A nanobody against a Kineosporia HicA toxin

The surface that this nanobody covered in the models took in the histidine-bearing end of a helix, a nearby loop between strands, and a stretch close to the C-terminus. It belongs to a HicA family toxin from a type II toxin-antitoxin system of Kineosporia. Every structure and outcome here came from computer prediction, with nothing measured in a lab.

The target sequence: MPEGPSSDAVAKVLRHHGFELVHQRGSHAKFRSSADPVRVVIVPMSRGHLKIGTFRSICRQAGLRPSDF

The starting nanobody: EVQLVESGGGLVQPGGSLRLSCAASGRTSSISSMAWFRQAPGQEREFVAGIYVRIGSTLYADSVRGRFTNSRDNSKNTLYLQMNSLRAEDTAVYYCAAITPSGGYDIRDPSSFGYWGQGTLVTVSS

Predicted starting complex, target first:
Amino acid sequence: MPEGPSSDAVAKVLRHHGFELVHQRGSHAKFRSSADPVRVVIVPMSRGHLKIGTFRSICRQAGLRPSDF
Amino acid sequence: EVQLVESGGGLVQPGGSLRLSCAASGRTSSISSMAWFRQAPGQEREFVAGIYVRIGSTLYADSVRGRFTNSRDNSKNTLYLQMNSLRAEDTAVYYCAAITPSGGYDIRDPSSFGYWGQGTLVTVSS
Repeated sequence: MPEGPSSDAVAKVLRHHGFELVHQRGSHAKFRSSADPVRVVIVPMSRGHLKIGTFRSICRQAGLRPSDF
Repeated sequence: EVQLVESGGGLVQPGGSLRLSCAASGRTSSISSMAWFRQAPGQEREFVAGIYVRIGSTLYADSVRGRFTNSRDNSKNTLYLQMNSLRAEDTAVYYCAAITPSGGYDIRDPSSFGYWGQGTLVTVSS
């Protein structure tokens, strides 16, 4: 069963797709798309790989496919 | 390698419309963003409109918002710029540009773009 990518890798890819880190509170980072339509993605920031379910949720929030990562 | 070819420029009267196309070829699956820039004689390239290809989010320069529409046909790897209510100040050479992962993050900044077309001239004159 494949693991998800690291939270740092997810953040880097989000930036290439028009998302910016707008707020971080504790272990959670909020990314917002800077263009219309506005999307919001919450990423749990950790040192390890994201659980696959969490990664799939991030993809849905961002409107990206797992293969974009 | 990505190649970009613009088309659709021409002469139009004020208040008229034109539709520009930018066909992308080569390693197009790596394109994350595309944009239109324009350059009038003696001026620097100016951001016009951009799109984040995967999510379809668009943004526009304030001077064109409400008049120009940026869109992309992912199946043809073609970026379009519908220009309505054209004005004399819209006269410029229009360039298509693309960002891949090795490029920058700011789609309003020409330095973020590694790939450029040769341009298509739009002249708005009565």

Residues were numbered sequentially along each chain, without an antibody numbering scheme. At the start, the nanobody's CDR2 made most of the contacts, reaching target H17 to F19, A35 to P37, L64 and D68, while CDR3 met target R15 and H16. Each round made one or more swaps in the parent sequence, meaning the best nanobody up to that point, and was judged against it.

In round 1, R54S + Y105Q was predicted to bind far worse. R54 in CDR2 had lain against target H17 and L64 and formed a salt bridge with D68, while Y105 in CDR3 had covered target R15 and H16. The variant could not be placed reliably, and either loss might have been responsible.

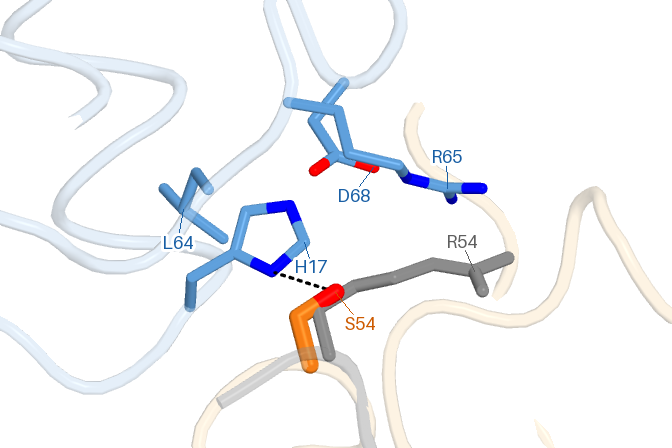
R54S near target H17, L64, R65 and D68, with the old side chain gray, the new one orange and the target's residues blue. Here and below, any dashes link polar atoms that lie close in one sampled model; only those that persist from model to model count as bonds in the text.

Round 2 tried S32L in CDR1, which ranked better. Serine had only grazed target H16 and H17, whereas leucine rested against H16, probably giving the ring more surface to lean on. The backbone of nanobody G103 also gained a hydrogen bond to H16, although nanobody L59 left target A35. The swap entered the parent sequence.

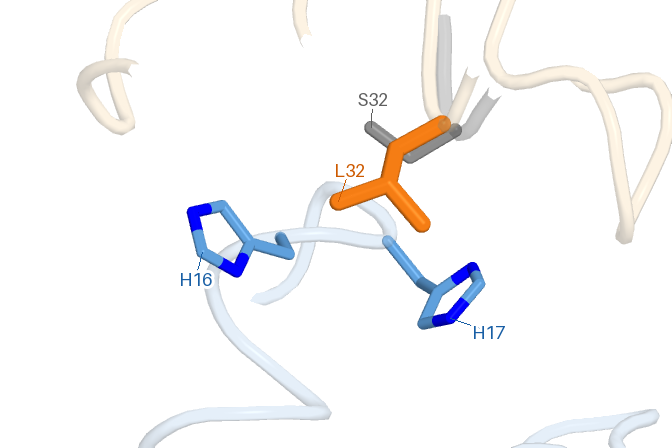
S32L beside target H16 and H17.

In round 3, S57N + D106N was predicted to boost binding, and both swaps were kept. In CDR2, S57 had sat against target A35, and the longer asparagine instead hydrogen-bonded to the backbone of target S34 and P37. Position 106 in CDR3 had no lasting contact either way. The new bonds were a plausible cause, but the two swaps were not separated.

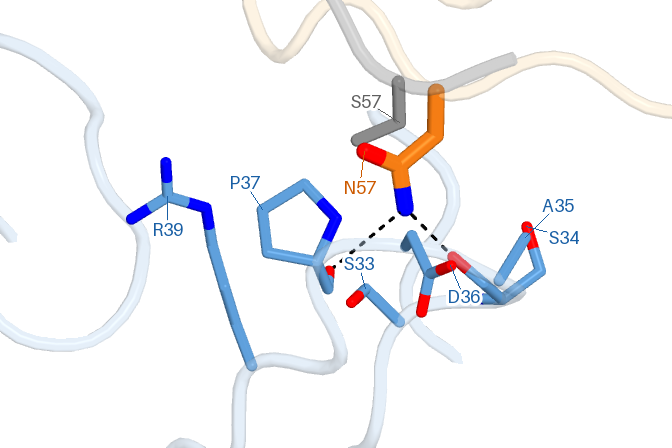
S57N beside the target stretch from S33 to P37, and R39.

Round 4 brought I55R in CDR2, which ranked worse. Arginine kept isoleucine's contacts with target F19 and L64 and added a hydrogen bond to the backbone of P37. It also placed a positive charge near target R39, which may have outweighed that bond in this setting.

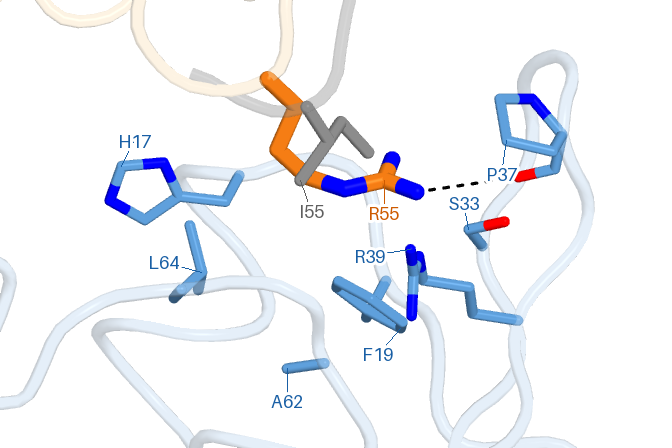
I55R among target F19, P37, R39 and L64.

Round 5 combined L32I + N57S + I99M and was predicted to diminish binding sharply. I32 touched target H16 and H17, S57 returned to A35 with a backbone bond to P37 but none to S34, and M99 in CDR3 stayed clear of the target. Nanobody G103 lost its bond to H16, while T58 and L59 regained the target loop. This mix of gains and losses singled out no one swap.

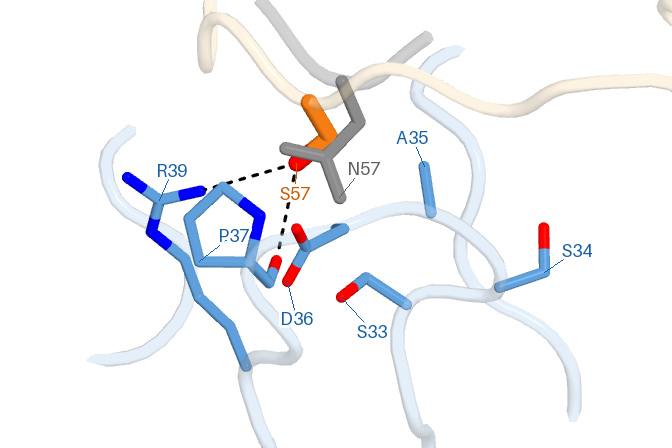
N57S beside target S34, A35, D36 and P37.

In round 6, I55R + N57A + R108K was predicted to bind better, and all three joined the parent sequence. R55 still lay against target F19 and L64, near R39, but now hydrogen-bonded to target S33 and the backbone of H17. A57 gave up asparagine's bonds and settled against target A35, as did nanobody Y52 and L59, while the backbone of T58 bonded to that of target D36. Nanobody R54 lost target L64, G103 lost H16, and position 108 in CDR3 remained out of contact.

Since I55R alone had ranked worse, its companions mattered. One reading was that a small residue at 57 let CDR2 seat itself differently and gave the arginine better partners, though a role for R108K could not be excluded.

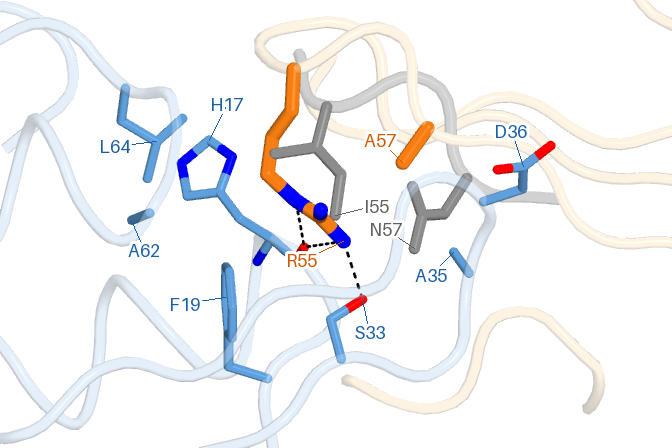
I55R + N57A with target H17, F19, S33, A35, D36 and L64.

Round 7, Y52R + Y105T, ranked far worse. The ring of Y52 in CDR2 had spanned target H17, G18 and A35, and Y105 had lain over R15 and H16. Both broad aromatic faces disappeared at once, and the model found no convincing arrangement for the complex.

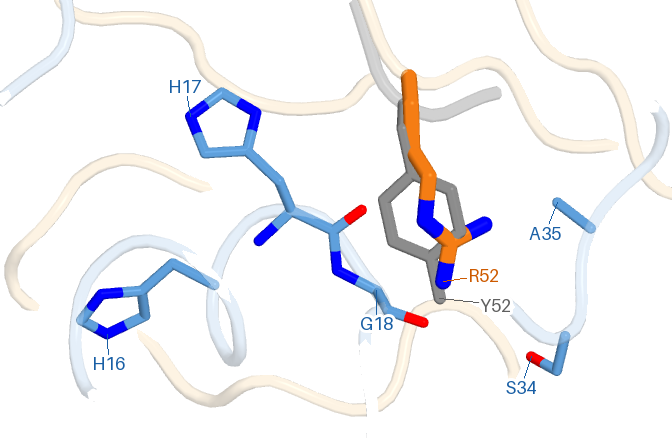
Y52R near target H17, G18 and A35.

With L32D + Y105V in round 8, predicted binding was about unchanged, and the parent sequence stayed. D32 hydrogen-bonded to target H16 and touched H17 too, so a polar bond may have stood in for leucine's nonpolar contact. V105 still reached target R15 and H16, suggesting that an aromatic ring was dispensable there, at least alongside D32.

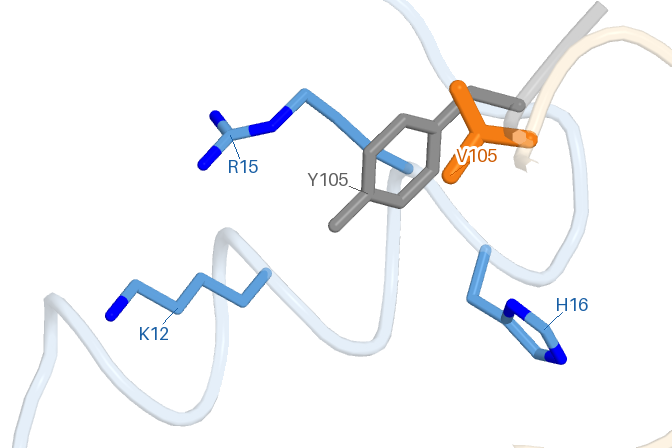
Y105V beside target K12, R15 and H16.

Round 9 restored two starting residues with R55I + A57S, and was predicted to bind much worse. Isoleucine held on to target F19 and L64 but could not make arginine's bonds to H17 and S33. S57 bonded to the backbone of target P37, and nanobody R54 recovered L64 and its salt bridge with D68, yet these gains evidently did not compensate.

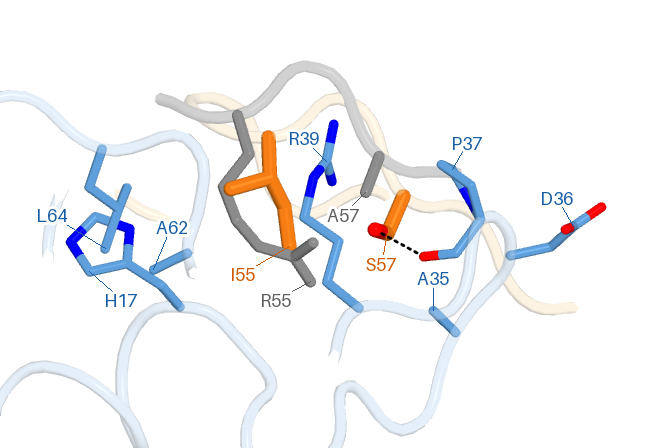
R55I + A57S with target H17, A35, P37, R39 and L64.

Round 10 made A57S alone, and it ranked far worse. Alanine had fitted against target A35, whereas serine only brushed A35, D36 and P37. One added hydroxyl was enough, perhaps because it disturbed a close fit without finding a hydrogen-bond partner. This swap could also have accounted for much of the loss in round 9.

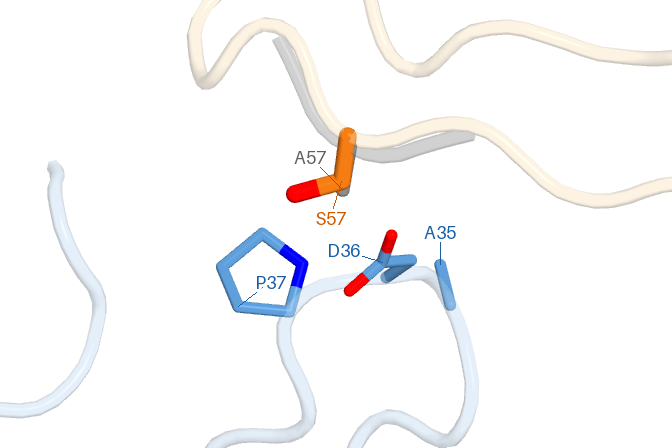
A57S beside target A35, D36 and P37.

In round 11, Y105F ranked level with the parent sequence and was not kept. Phenylalanine covered target R15 and H16 as tyrosine had, and also reached K12. The tyrosine hydroxyl therefore seemed to contribute little.

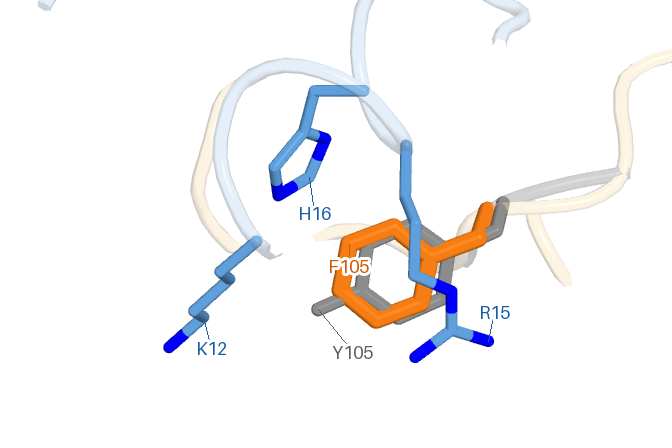
Y105F beside target K12, R15 and H16.

Round 12 reversed a charge with R55D, which was predicted to diminish binding greatly and left no trustworthy model of the complex. An acid might have seemed a good match for target R39. Aspartate, however, is short, cannot donate arginine's hydrogen bonds to target H17 and S33, and probably suited the nonpolar F19 and L64 poorly.

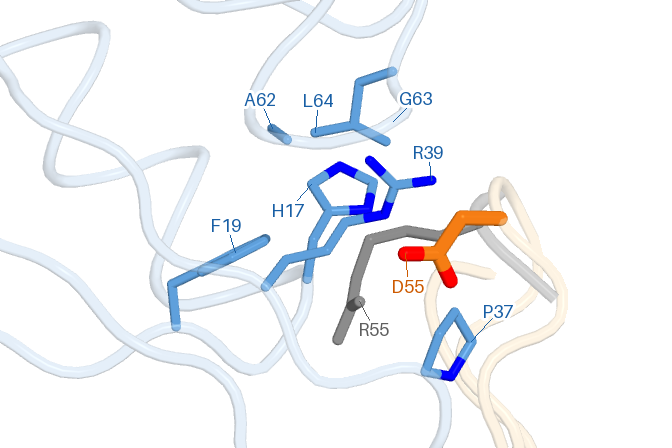
R55D laid onto the pose of the parent sequence, near target H17, F19, R39 and L64.

In round 13, S33T + R54K + T100Y ranked worse. K54 kept target H17 but lost arginine's contact with D68 and lay near the positive R65. Nanobody position 33 in CDR1 still only skimmed target H16, and Y100 in CDR3 lost even threonine's faint touch there. Other contacts shuffled, with nanobody L32 moving from H16 to H17 and Y105 leaving R15, so the cause remained uncertain.

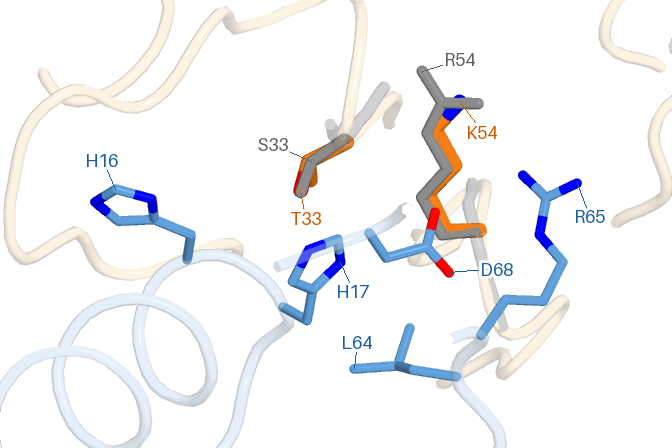
R54K + S33T with target H16, H17, R65 and D68.

Round 14 tested P101L in CDR3, and predicted binding hardly moved, so the parent sequence stood. Leucine made fuller contact with target H16 than proline had. The contacts did not explain why this brought no benefit.

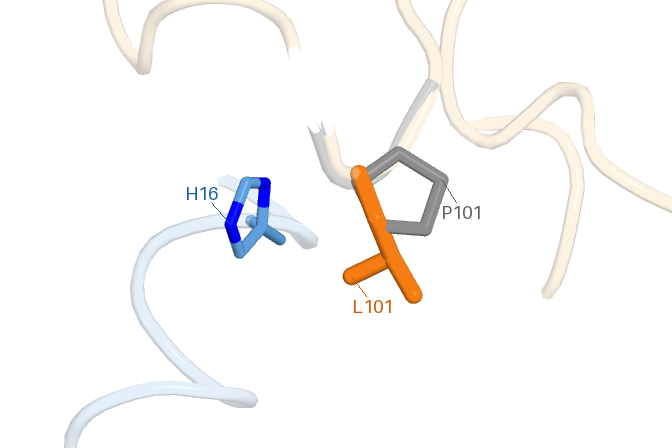
P101L beside target H16.

Round 15, Y52Q + L59V + I99V, was predicted to bind far worse and could not be positioned with confidence. Y52 and L59 in CDR2 had both leaned on target A35, with Y52 also covering H17 and G18, while I99 had been marginal near H16. As in round 7, the tyrosine was a suspect, but it had not been changed alone.

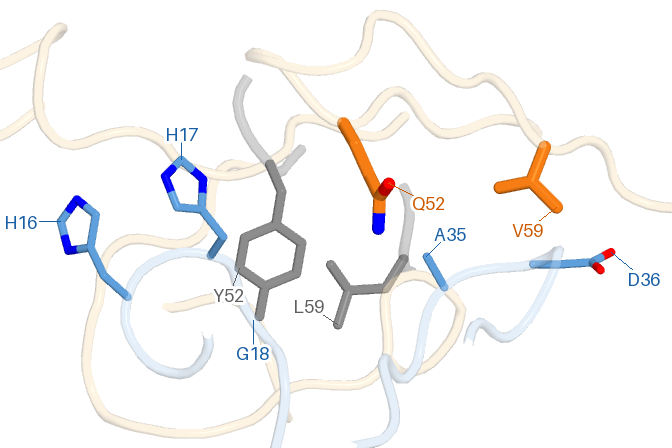
Y52Q + L59V near target H17, G18, A35 and D36.

In round 16, R55S + Y105L ranked much worse. L105 preserved the contacts with target R15 and H16. S55, by contrast, lost target F19 and both hydrogen bonds, and hardly reached G63 and L64. The shortening at 55 was thus the likelier cause, and a renewed salt bridge from nanobody R54 to target D68 did not rescue it.

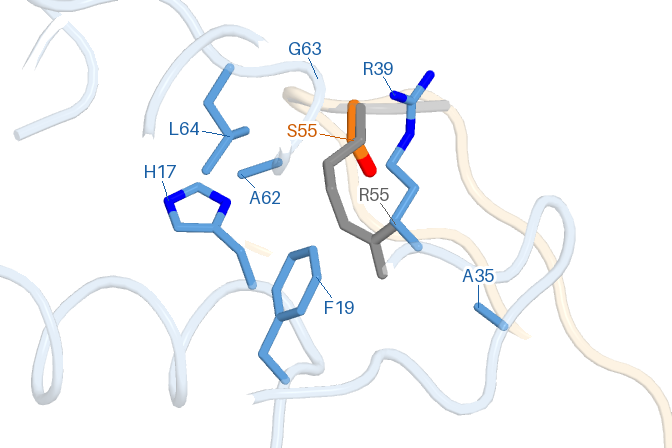
R55S among target H17, F19, G63 and L64.

Round 17 paired R55L + A57S, which was predicted to bind worse. Leucine lay against target F19, G63 and L64 without arginine's hydrogen bonds, and S57 stayed against A35. Nanobody R54 regained target L64 and the D68 salt bridge, and G103 bonded to H16 again. The drop was milder than for A57S alone, suggesting once more that positions 55 and 57 depended on each other.

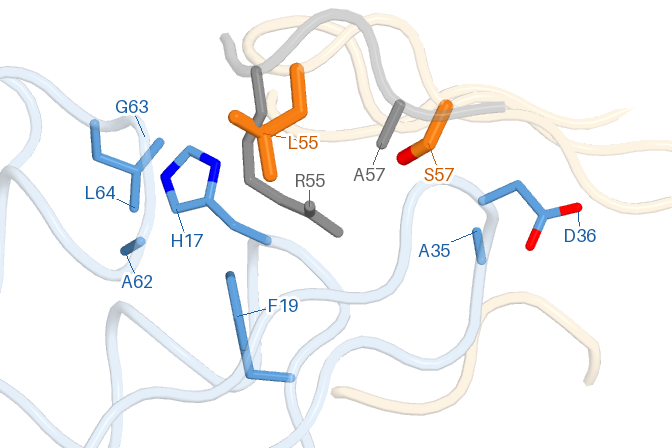
R55L + A57S with target F19, A35, G63 and L64.

In round 18, R54K + G104Y ranked worse. Lysine again kept target H17 and lost D68. In CDR3, Y104 reached target R15, which glycine had not, but its neighbor Y105 gave up R15 and bonded to the backbone of H16. The new ring seemed to take over a contact rather than add one, though neither swap was isolated.

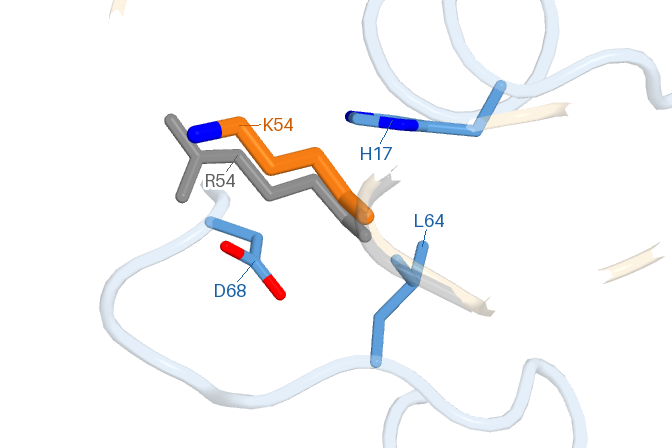
R54K beside target H17, L64 and D68.

The best design overall was the parent sequence from round 6, carrying S32L + I55R + S57A + D106N + R108K relative to the start. It was predicted to bind far better than the starting nanobody, with a confidently modelled interface.

The final sequence: EVQLVESGGGLVQPGGSLRLSCAASGRTSSILSMAWFRQAPGQEREFVAGIYVRRGATLYADSVRGRFTNSRDNSKNTLYLQMNSLRAEDTAVYYCAAITPSGGYNIKDPSSFGYWGQGTLVTVSS

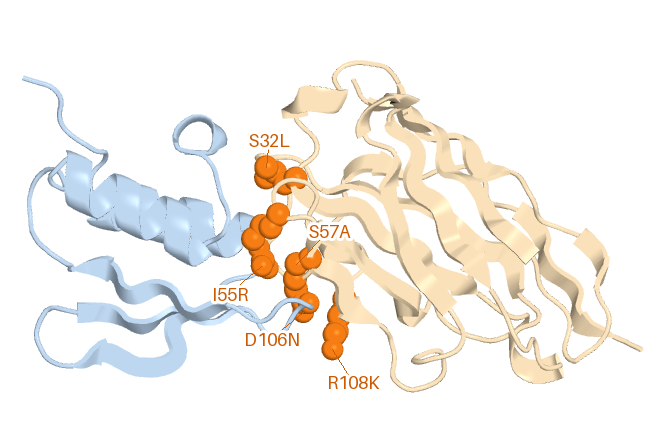
The whole final complex, with the target pale blue, the nanobody pale orange and the side chains that differ from the start as orange spheres.

For this target, the predictions favored an interface carried by CDR2. The clearest preferences were at nanobody positions 55 and 57, taken together. They favored arginine at 55, long enough to lie along target F19 and L64 while bonding to H17 and S33, with a small, nonpolar alanine at 57 against target A35. Nanobody Y52, R54 and L59 looked worth keeping for their contacts with target H17, G18, A35 and D68, although they were only changed alongside other swaps. The backbone bond from nanobody T58 to target D36 completed that patch.

Around target R15 and H16, the predictions were more permissive. Leucine beat serine at nanobody position 32, tyrosine and phenylalanine served equally at 105, and aspartate at 32 with valine at 105 was tolerated. The predictions argued against short or acidic residues at 55, arginine at 55 beside asparagine at 57, serine in place of alanine at 57, and probably lysine at 54. They also warned against trusting any single added contact, since the salt bridge to target D68 appeared in several designs that ranked worse.